# Side-chain changes in an antibody Fv designed against MtrB

The target was MtrB, a bacterial transcription attenuation protein. Its site consisted largely of β-strands, where hydrophobic side chains lay among polar and charged ones.

Target sequence: MYTNSDFVVIKALEDGVNVIGLTRGADTRFHHSEKLDKGEVLIAQFTEHTSAIKVRGKAYIQTRHGVIESEGKK

Starting Fv: VH: QVQLKQSGPGLVAPSQSLSITCTVSGFSLENPFVSWVRQPPGKGLEWLGVIFNTYIILYNSALKSRLTISKDNSKSQVFLKMNSLQSEDTARYYCASSVFASFTLFYWGQGTSVTVSA VL: DVLMTQSPLSLPVSLGDQASISCRSSQSRNGEFGKWYLEWYLQKPGQSPKLLIYKTRKNMSGVPNRFSGSGSGTDFTLKISRVEAEDLGVYYCFQHFITRATFGGGTKLEIK

Predicted structure:
Amino acid sequence: MYTNSDFVVIKALEDGVNVIGLTRGADTRFHHSEKLDKGEVLIAQFTEHTSAIKVRGKAYIQTRHGVIESEGKK
Amino acid sequence: QVQLKQSGPGLVAPSQSLSITCTVSGFSLENPFVSWVRQPPGKGLEWLGVIFNTYIILYNSALKSRLTISKDNSKSQVFLKMNSLQSEDTARYYCASSVFASFTLFYWGQGTSVTVSA
Amino acid sequence: DVLMTQSPLSLPVSLGDQASISCRSSQSRNGEFGKWYLEWYLQKPGQSPKLLIYKTRKNMSGVPNRFSGSGSGTDFTLKISRVEAEDLGVYYCFQHFITRATFGGGTKLEIK
């Protein structure tokens, strides 16, 4: 259930926010994605299979080191 | 060890507010999600909401207009406030937590029995 | 919101029977995150609920192997291979994938 690896908490600020787990390396590999509607929250953990997280859409992203607000579409 | 201890009133008049405090020990409130759950007499469990921090607080959508969840990390306390109570809000109210960044309810408070009497 | 529908509402058994409890969600979650957010809780009379199964199929420490969780998508099952007296009580499924967490309505496991 829990892990010692880093994580982010992502709150969608609009409908249709996509959270994408990727494996970074020699080439980027898609692992999976989840769609969040406004007000939904996802805990996203970094793992050996998810070394990067991309957020498409307007979201509030809490990291261990601070807050990031992503831009909406476009 | 890990404990969640609850305090608050047991009897509330209709249309008044409920306030319950959940005091935690054995872990820091910095990382965990802390949830509130209620159970009317003879009925099932109803999730009320969760707090991670001041920016990330989620509520049961049917009740959100009447709920406020907050916390004070320095006092190791999480608070539930519910306004405009009616007889249907009579229930045992629980706080519960994972002690980690998870929604899983590993640890539960003892519950606070709240009666809303006319 | 995600609705969790449990069946049956009451499950009378004899000790030693197999028991099977169903939980169905109103939304399908087939991604990596979704398959790991379904949990089962047991509440015995007069007690707070207790976590039994997390991530759909992982037994909590101290929970016997006669308990098993399974399922994916919208359909989830808790099975008890040989019911013992200590297993009686009300079982709740719980989803929290996208944070608007919901409990199922409960299944009372009782002696017939």

Every effect described here reflects how a structure prediction model rated the interface, so structures and outcomes alike were computed, not measured. Binder residues carry H: (heavy chain) or L: (light chain), target residues have no prefix, and numbering is sequential along each chain. Each trial modified the best design so far, called the parent sequence.

1. H:Y55E + H:A101S + L:F33L altered three loops. H:Tyr55 had lain against Tyr60 and made a backbone hydrogen bond with Lys11, H:Ala101 had touched Phe7, and L:Phe33 had met His32, Glu34 and Leu42. By the model, the variant was less likely to bind. It could not be placed reliably, leaving the cause unresolved.

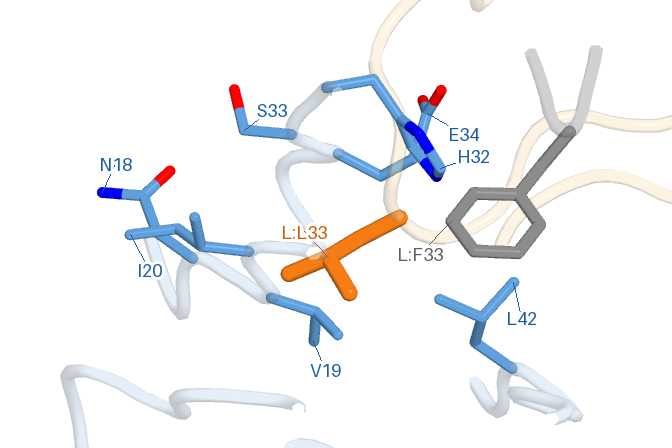
L:F33L overlaid on the parent pose near His32, Glu34 and Leu42, with the old side chain gray, the new orange and target residues blue. Dashes in these pictures mark polar contacts in a single prediction; a bond that most other predictions lack is treated as absent in the text.

2. In L:G31N + L:I98R + L:R100I, the main contact residue replaced was L:Ile98, which had touched Glu40 and paired backbones with Val41. The predicted likelihood of binding stayed about level. L:Arg98 formed salt bridges with Glu34 and Glu40, hydrogen-bonded to the Lys35 backbone and touched Leu36, perhaps only compensating for the lost backbone pairing.

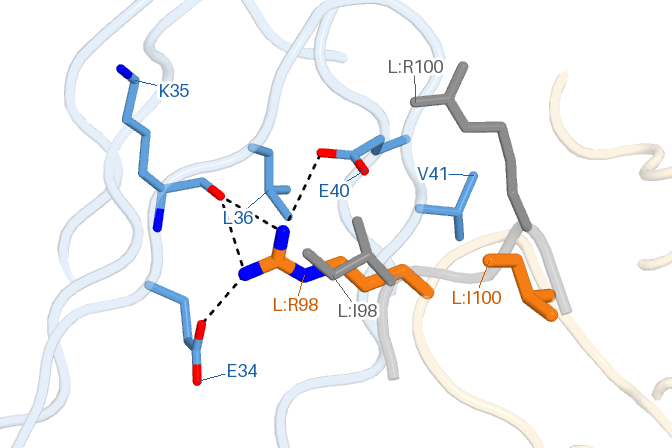
L:I98R + L:R100I with Glu34, Lys35, Leu36, Glu40 and Val41.

3. H:Y55E + L:G31T replaced the ring beside Tyr60 and a glycine that grazed Glu34. The model judged binding less likely and found no dependable pose. The change shared with trial 1 suggested that this parent sequence relied on H:Tyr55.

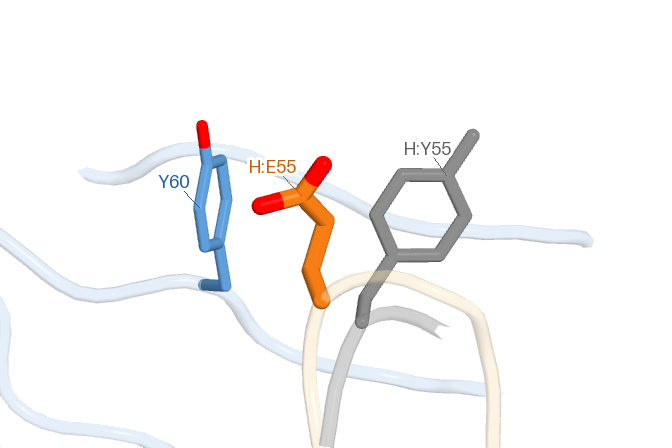
H:Y55E beside Tyr60.

4. L:F33L + L:G34Q changed the ring contacting His32, Glu34 and Leu42, along with a glycine lacking a stable partner. Binding was predicted to be about as likely as before. L:Leu33 kept only His32 and L:Gln34 made no lasting contact, so the ring's other contacts may have mattered little in this pose.

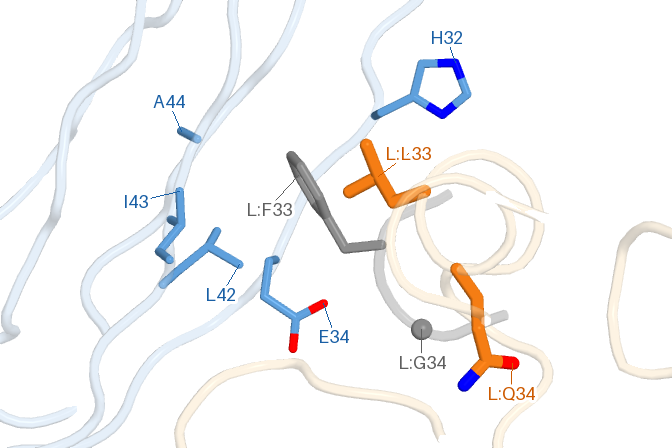
L:F33L + L:G34Q near His32, Glu34 and Leu42.

5. H:F33I + H:F103L exchanged two rings resting on Ile43, the first also on Val9, for aliphatic side chains. The model's assessment hardly moved. In a shifted pose, both new residues reached Phe7 and H:Leu103 retained Ile43, while L:Ile98 lost its backbone bond to Val41. Gains and losses may have cancelled.

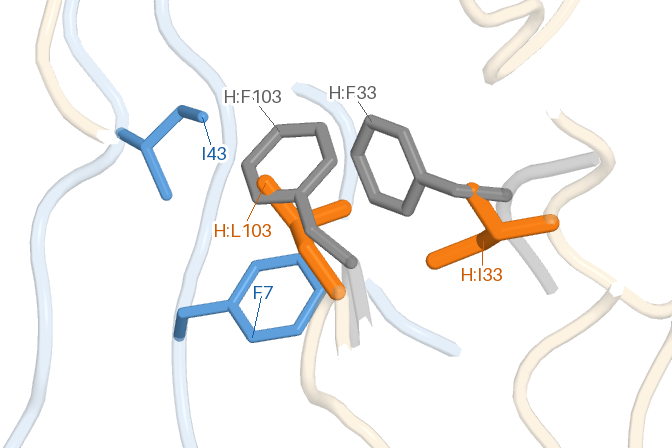
H:F33I + H:F103L near Phe7 and Ile43, with the old binder overlaid on the new pose.

6. H:N53L + L:T99M removed an amide hydrogen-bonded to Gln62 and a threonine that brushed Glu40 and Val41. The variant emerged as less likely to bind, with no trustworthy modelled pose. Leucine's side chain cannot hydrogen-bond, a plausible cause, although the bulkier methionine could also have contributed.

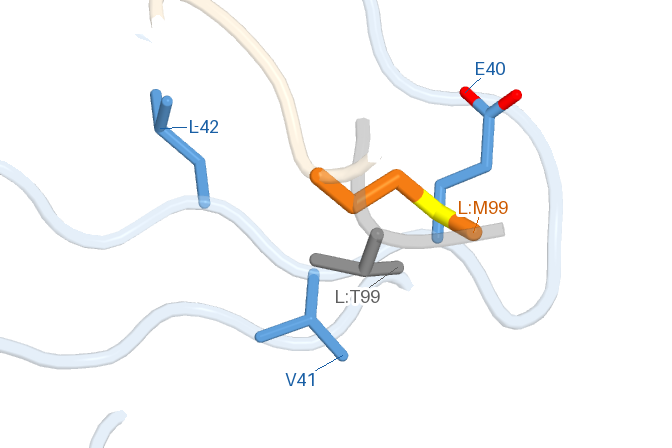
L:T99M near Glu40, Val41 and Leu42.

7. H:F52Y + L:F97L added a hydroxyl to the ring lying on Val9 and Gln62 and replaced another that skimmed Val41 and Leu42. Predicted binding was essentially unchanged. H:Tyr52 held Val9 but not Gln62, and L:Leu97 remained peripheral, so preserving the hydrophobic contact may have sufficed.

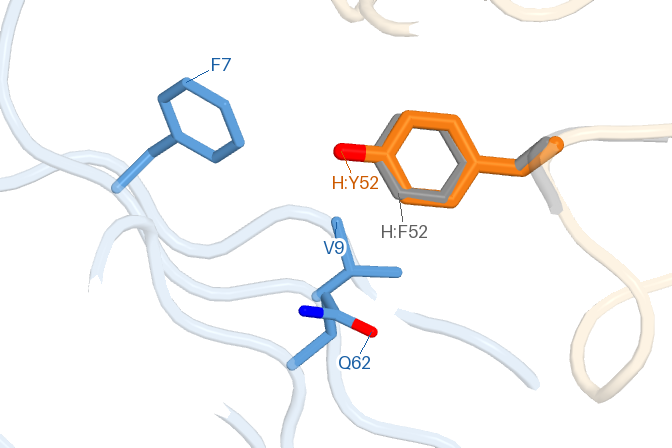
H:F52Y with Phe7, Val9 and Gln62.

8. H:Y55D + L:R100S replaced the tyrosine on Tyr60 and an arginine with no regular target contact. Binding became less likely, by the model, and no reliable pose resulted. This again implicated the exchange of H:Tyr55 for an acid in the starting design.

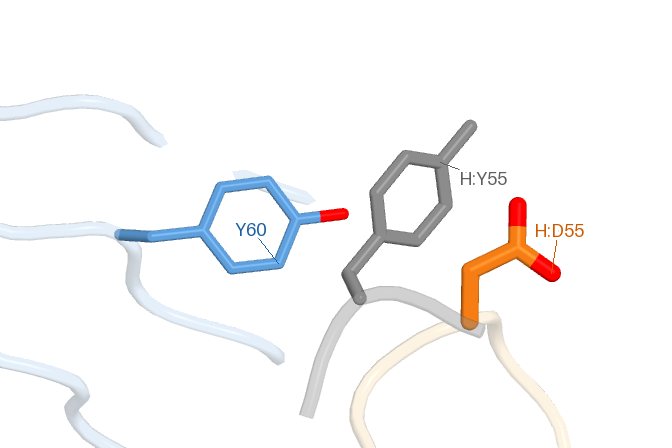
H:Y55D beside Tyr60.

9. H:N53S + H:T104A shortened the hydrogen-bond partner of Gln62 and a threonine without persistent contacts. The model rated this variant more likely to bind, and it became the parent sequence. H:Ser53 both hydrogen-bonded to Gln62 and nestled against it. The pose shifted: H:Phe33 moved from Val9 to Phe7, H:Phe100 met Arg64, and H:Tyr55 gained Val67 while losing its Lys11 bond. The smaller serine may have allowed this reseating, though neither change was tested alone.

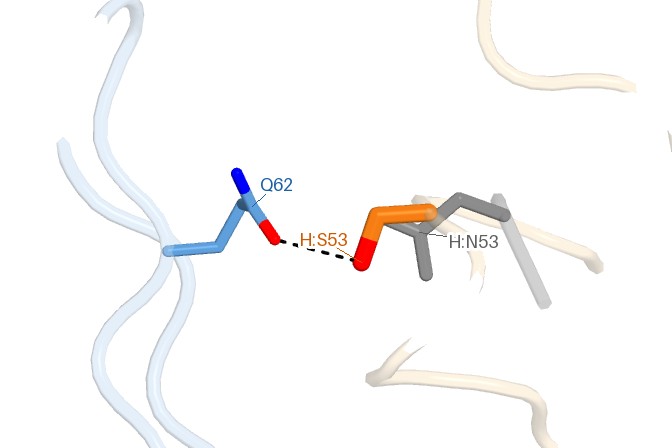
H:N53S beside Gln62.

10. H:S53E + H:Y55E put acids in place of the serine bonded to Gln62 and the tyrosine on Tyr60 and Val67. The computed likelihood of binding fell. H:Glu53 touched Gln62 and Val67 without the hydrogen bond, and H:Glu55 kept only Tyr60. The missing bond, or repulsion between neighbouring carboxylates, could have been responsible.

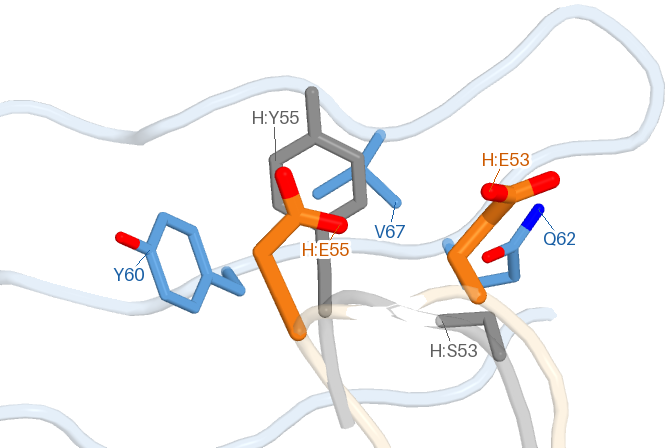
H:S53E + H:Y55E with Tyr60, Gln62 and Val67.

11. H:F103L + L:G31T changed the ring on Ile43 and the glycine at the edge of Glu34. Predicted as more likely to bind, this design took over as the parent sequence. H:Leu103 spanned Phe7 and Ile43, whereas L:Thr31 had no stable partner. Elsewhere H:Phe33 gained Gln62 and L:Phe33 paired backbones with Gln45, although light-chain contacts with Ile53 and Glu40 lapsed. Leucine probably fitted the hydrophobic patch well, but trial 5 suggested that any benefit depended on context.

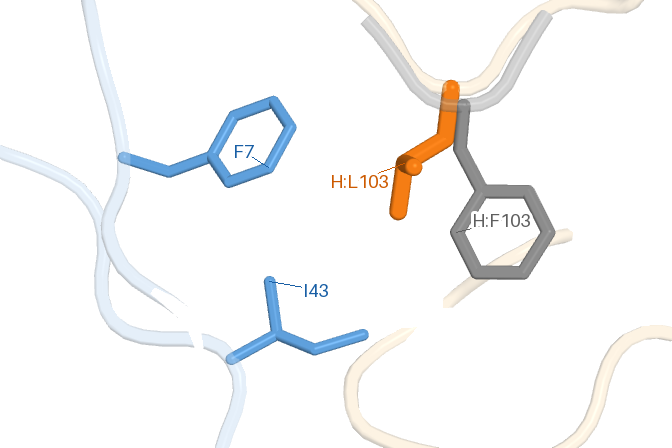
H:F103L near Phe7 and Ile43, with the old binder overlaid on the new pose.

12. H:F100Y + H:A101V + L:F33L altered a ring on Thr63 and Arg64, a marginal alanine, and a ring now covering a broad patch including Val19, Gly21, His32, Leu42 and Ala44. The model saw little difference. H:Tyr100 added contacts with Ser5 and Phe7 and hydrogen bonds to the Phe7 and Gln62 backbones, while L:Leu33 gained Ile53 but gave up Ile20, Leu42 and Ala44. The tyrosine's bonds may have offset the reduced light-chain coverage.

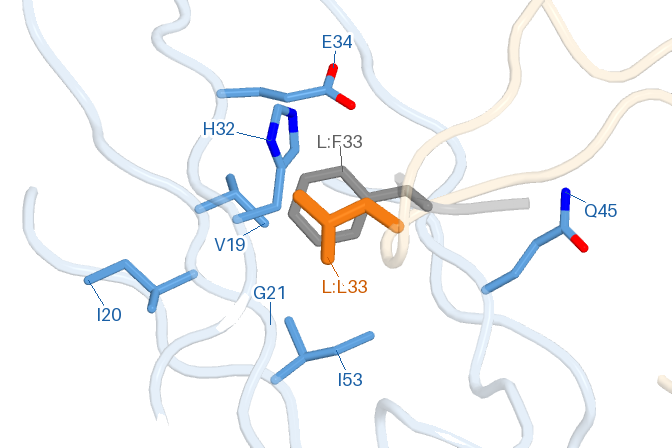
L:F33L with Val19, Gly21, His32, Gln45 and Ile53.

13. H:S102Q + L:F33V + L:F97M replaced that same light-chain ring and two residues lightly touching Phe7 and Ile43. This combination was less likely to bind, by the model. H:Gln102 and L:Met97 stayed marginal. L:Val33 kept the Gln45 bond but lost contacts including Gly21, His32 and Glu34. Valine was probably too small for the patch, despite new contacts made by its loop neighbours.

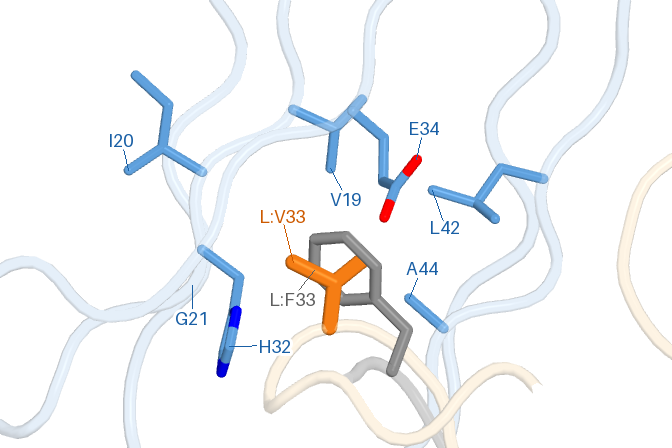
L:F33V with Val19, Ile20, His32 and Leu42.

14. H:F100L + L:F33L substituted leucine for the ring on Thr63 and Arg64 and the ring across the His32 patch. Modelled binding grew less likely. H:Leu100 made only glancing contacts, and L:Leu33 lost Val19, Gly21 and the Gln45 bond. Comparison with trial 12 suggested value in an aromatic residue at H:100, although H:101 also differed.

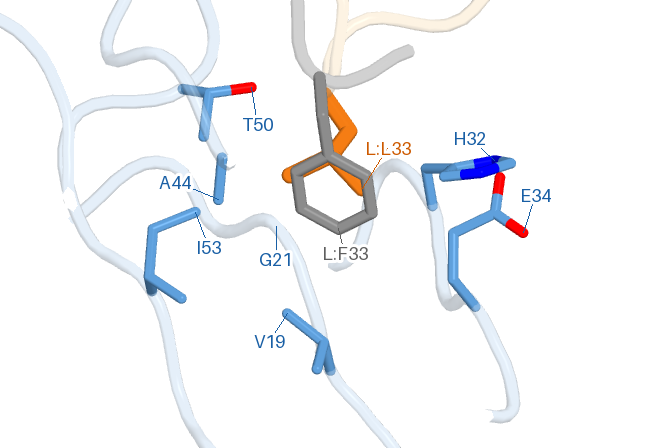
L:F33L with Val19, His32, Glu34, Ala44 and Ile53.

15. H:Y55E + L:E32P + L:G34Q replaced the tyrosine on Tyr60 and Val67, a glutamate against His32, and a glycine just reaching Gln45. The model found the variant more likely to bind, and it was kept. L:Pro32 retained His32 and made backbone hydrogen bonds with Thr47 and Thr50, L:Gln34 bonded to the Ile43 backbone, and L:Phe33 gained Thr50. H:Glu55 preserved the tyrosine's contacts and recovered the Lys11 backbone bond. Proline may have steadied the loop, and the reseated pose, with H:Ser53 intact, may have accommodated glutamate, but no change was isolated.

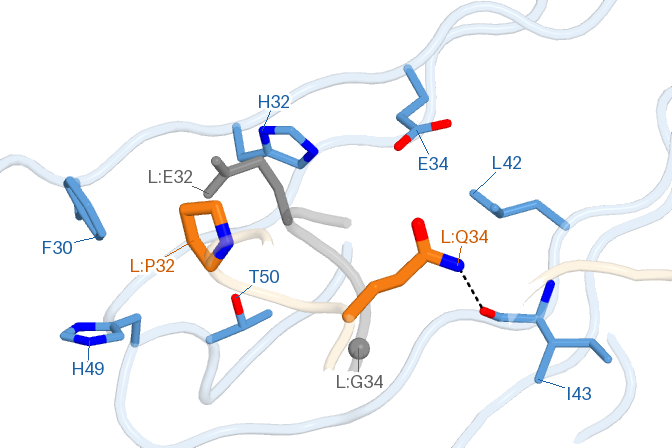
L:E32P + L:G34Q with His32, Ile43 and Thr50.

The best design came from trial 15 and carried H:N53S + H:Y55E + H:F103L + H:T104A + L:G31T + L:E32P + L:G34Q. By the model, it was far more likely to bind than the starting Fv, although its interface was predicted with only moderate confidence.

Final Fv: VH: QVQLKQSGPGLVAPSQSLSITCTVSGFSLENPFVSWVRQPPGKGLEWLGVIFSTEIILYNSALKSRLTISKDNSKSQVFLKMNSLQSEDTARYYCASSVFASLALFYWGQGTSVTVSA VL: DVLMTQSPLSLPVSLGDQASISCRSSQSRNTPFQKWYLEWYLQKPGQSPKLLIYKTRKNMSGVPNRFSGSGSGTDFTLKISRVEAEDLGVYYCFQHFITRATFGGGTKLEIK

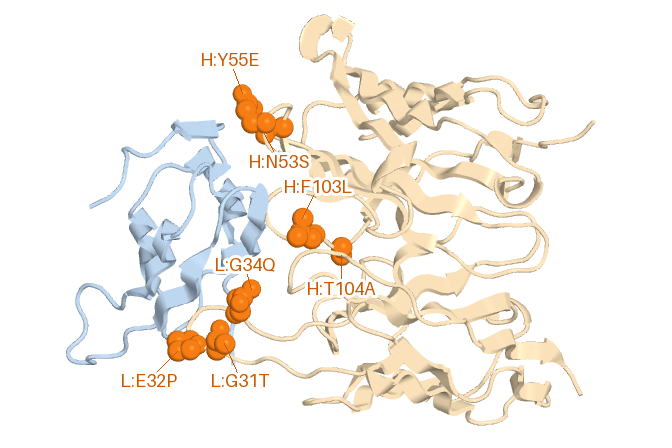
The final complex, with the target pale blue, the binder pale orange and side chains differing from the start as orange spheres.

The predictions favoured hydrophobic cover over Phe7, Val9, Val41 and Ile43, supplied by H:Phe33, H:Phe52, H:Ile56, H:Leu58 and H:Leu103. Around this core, they favoured a small hydrogen-bonding residue at H:53 for Gln62 and an aromatic ring at H:100 against Thr63 and Arg64. In the light chain, they preferred a large ring at L:33, flanked by proline and glutamine in a loop hydrogen-bonded to Ile43, Gln45, Thr47 and Thr50. As far as combined changes could show, the choices to avoid were leucine or glutamate at H:53, uncompensated shrinkage of L:33 once it covered its broad patch, and an acid at H:55 without the accompanying changes of the final design.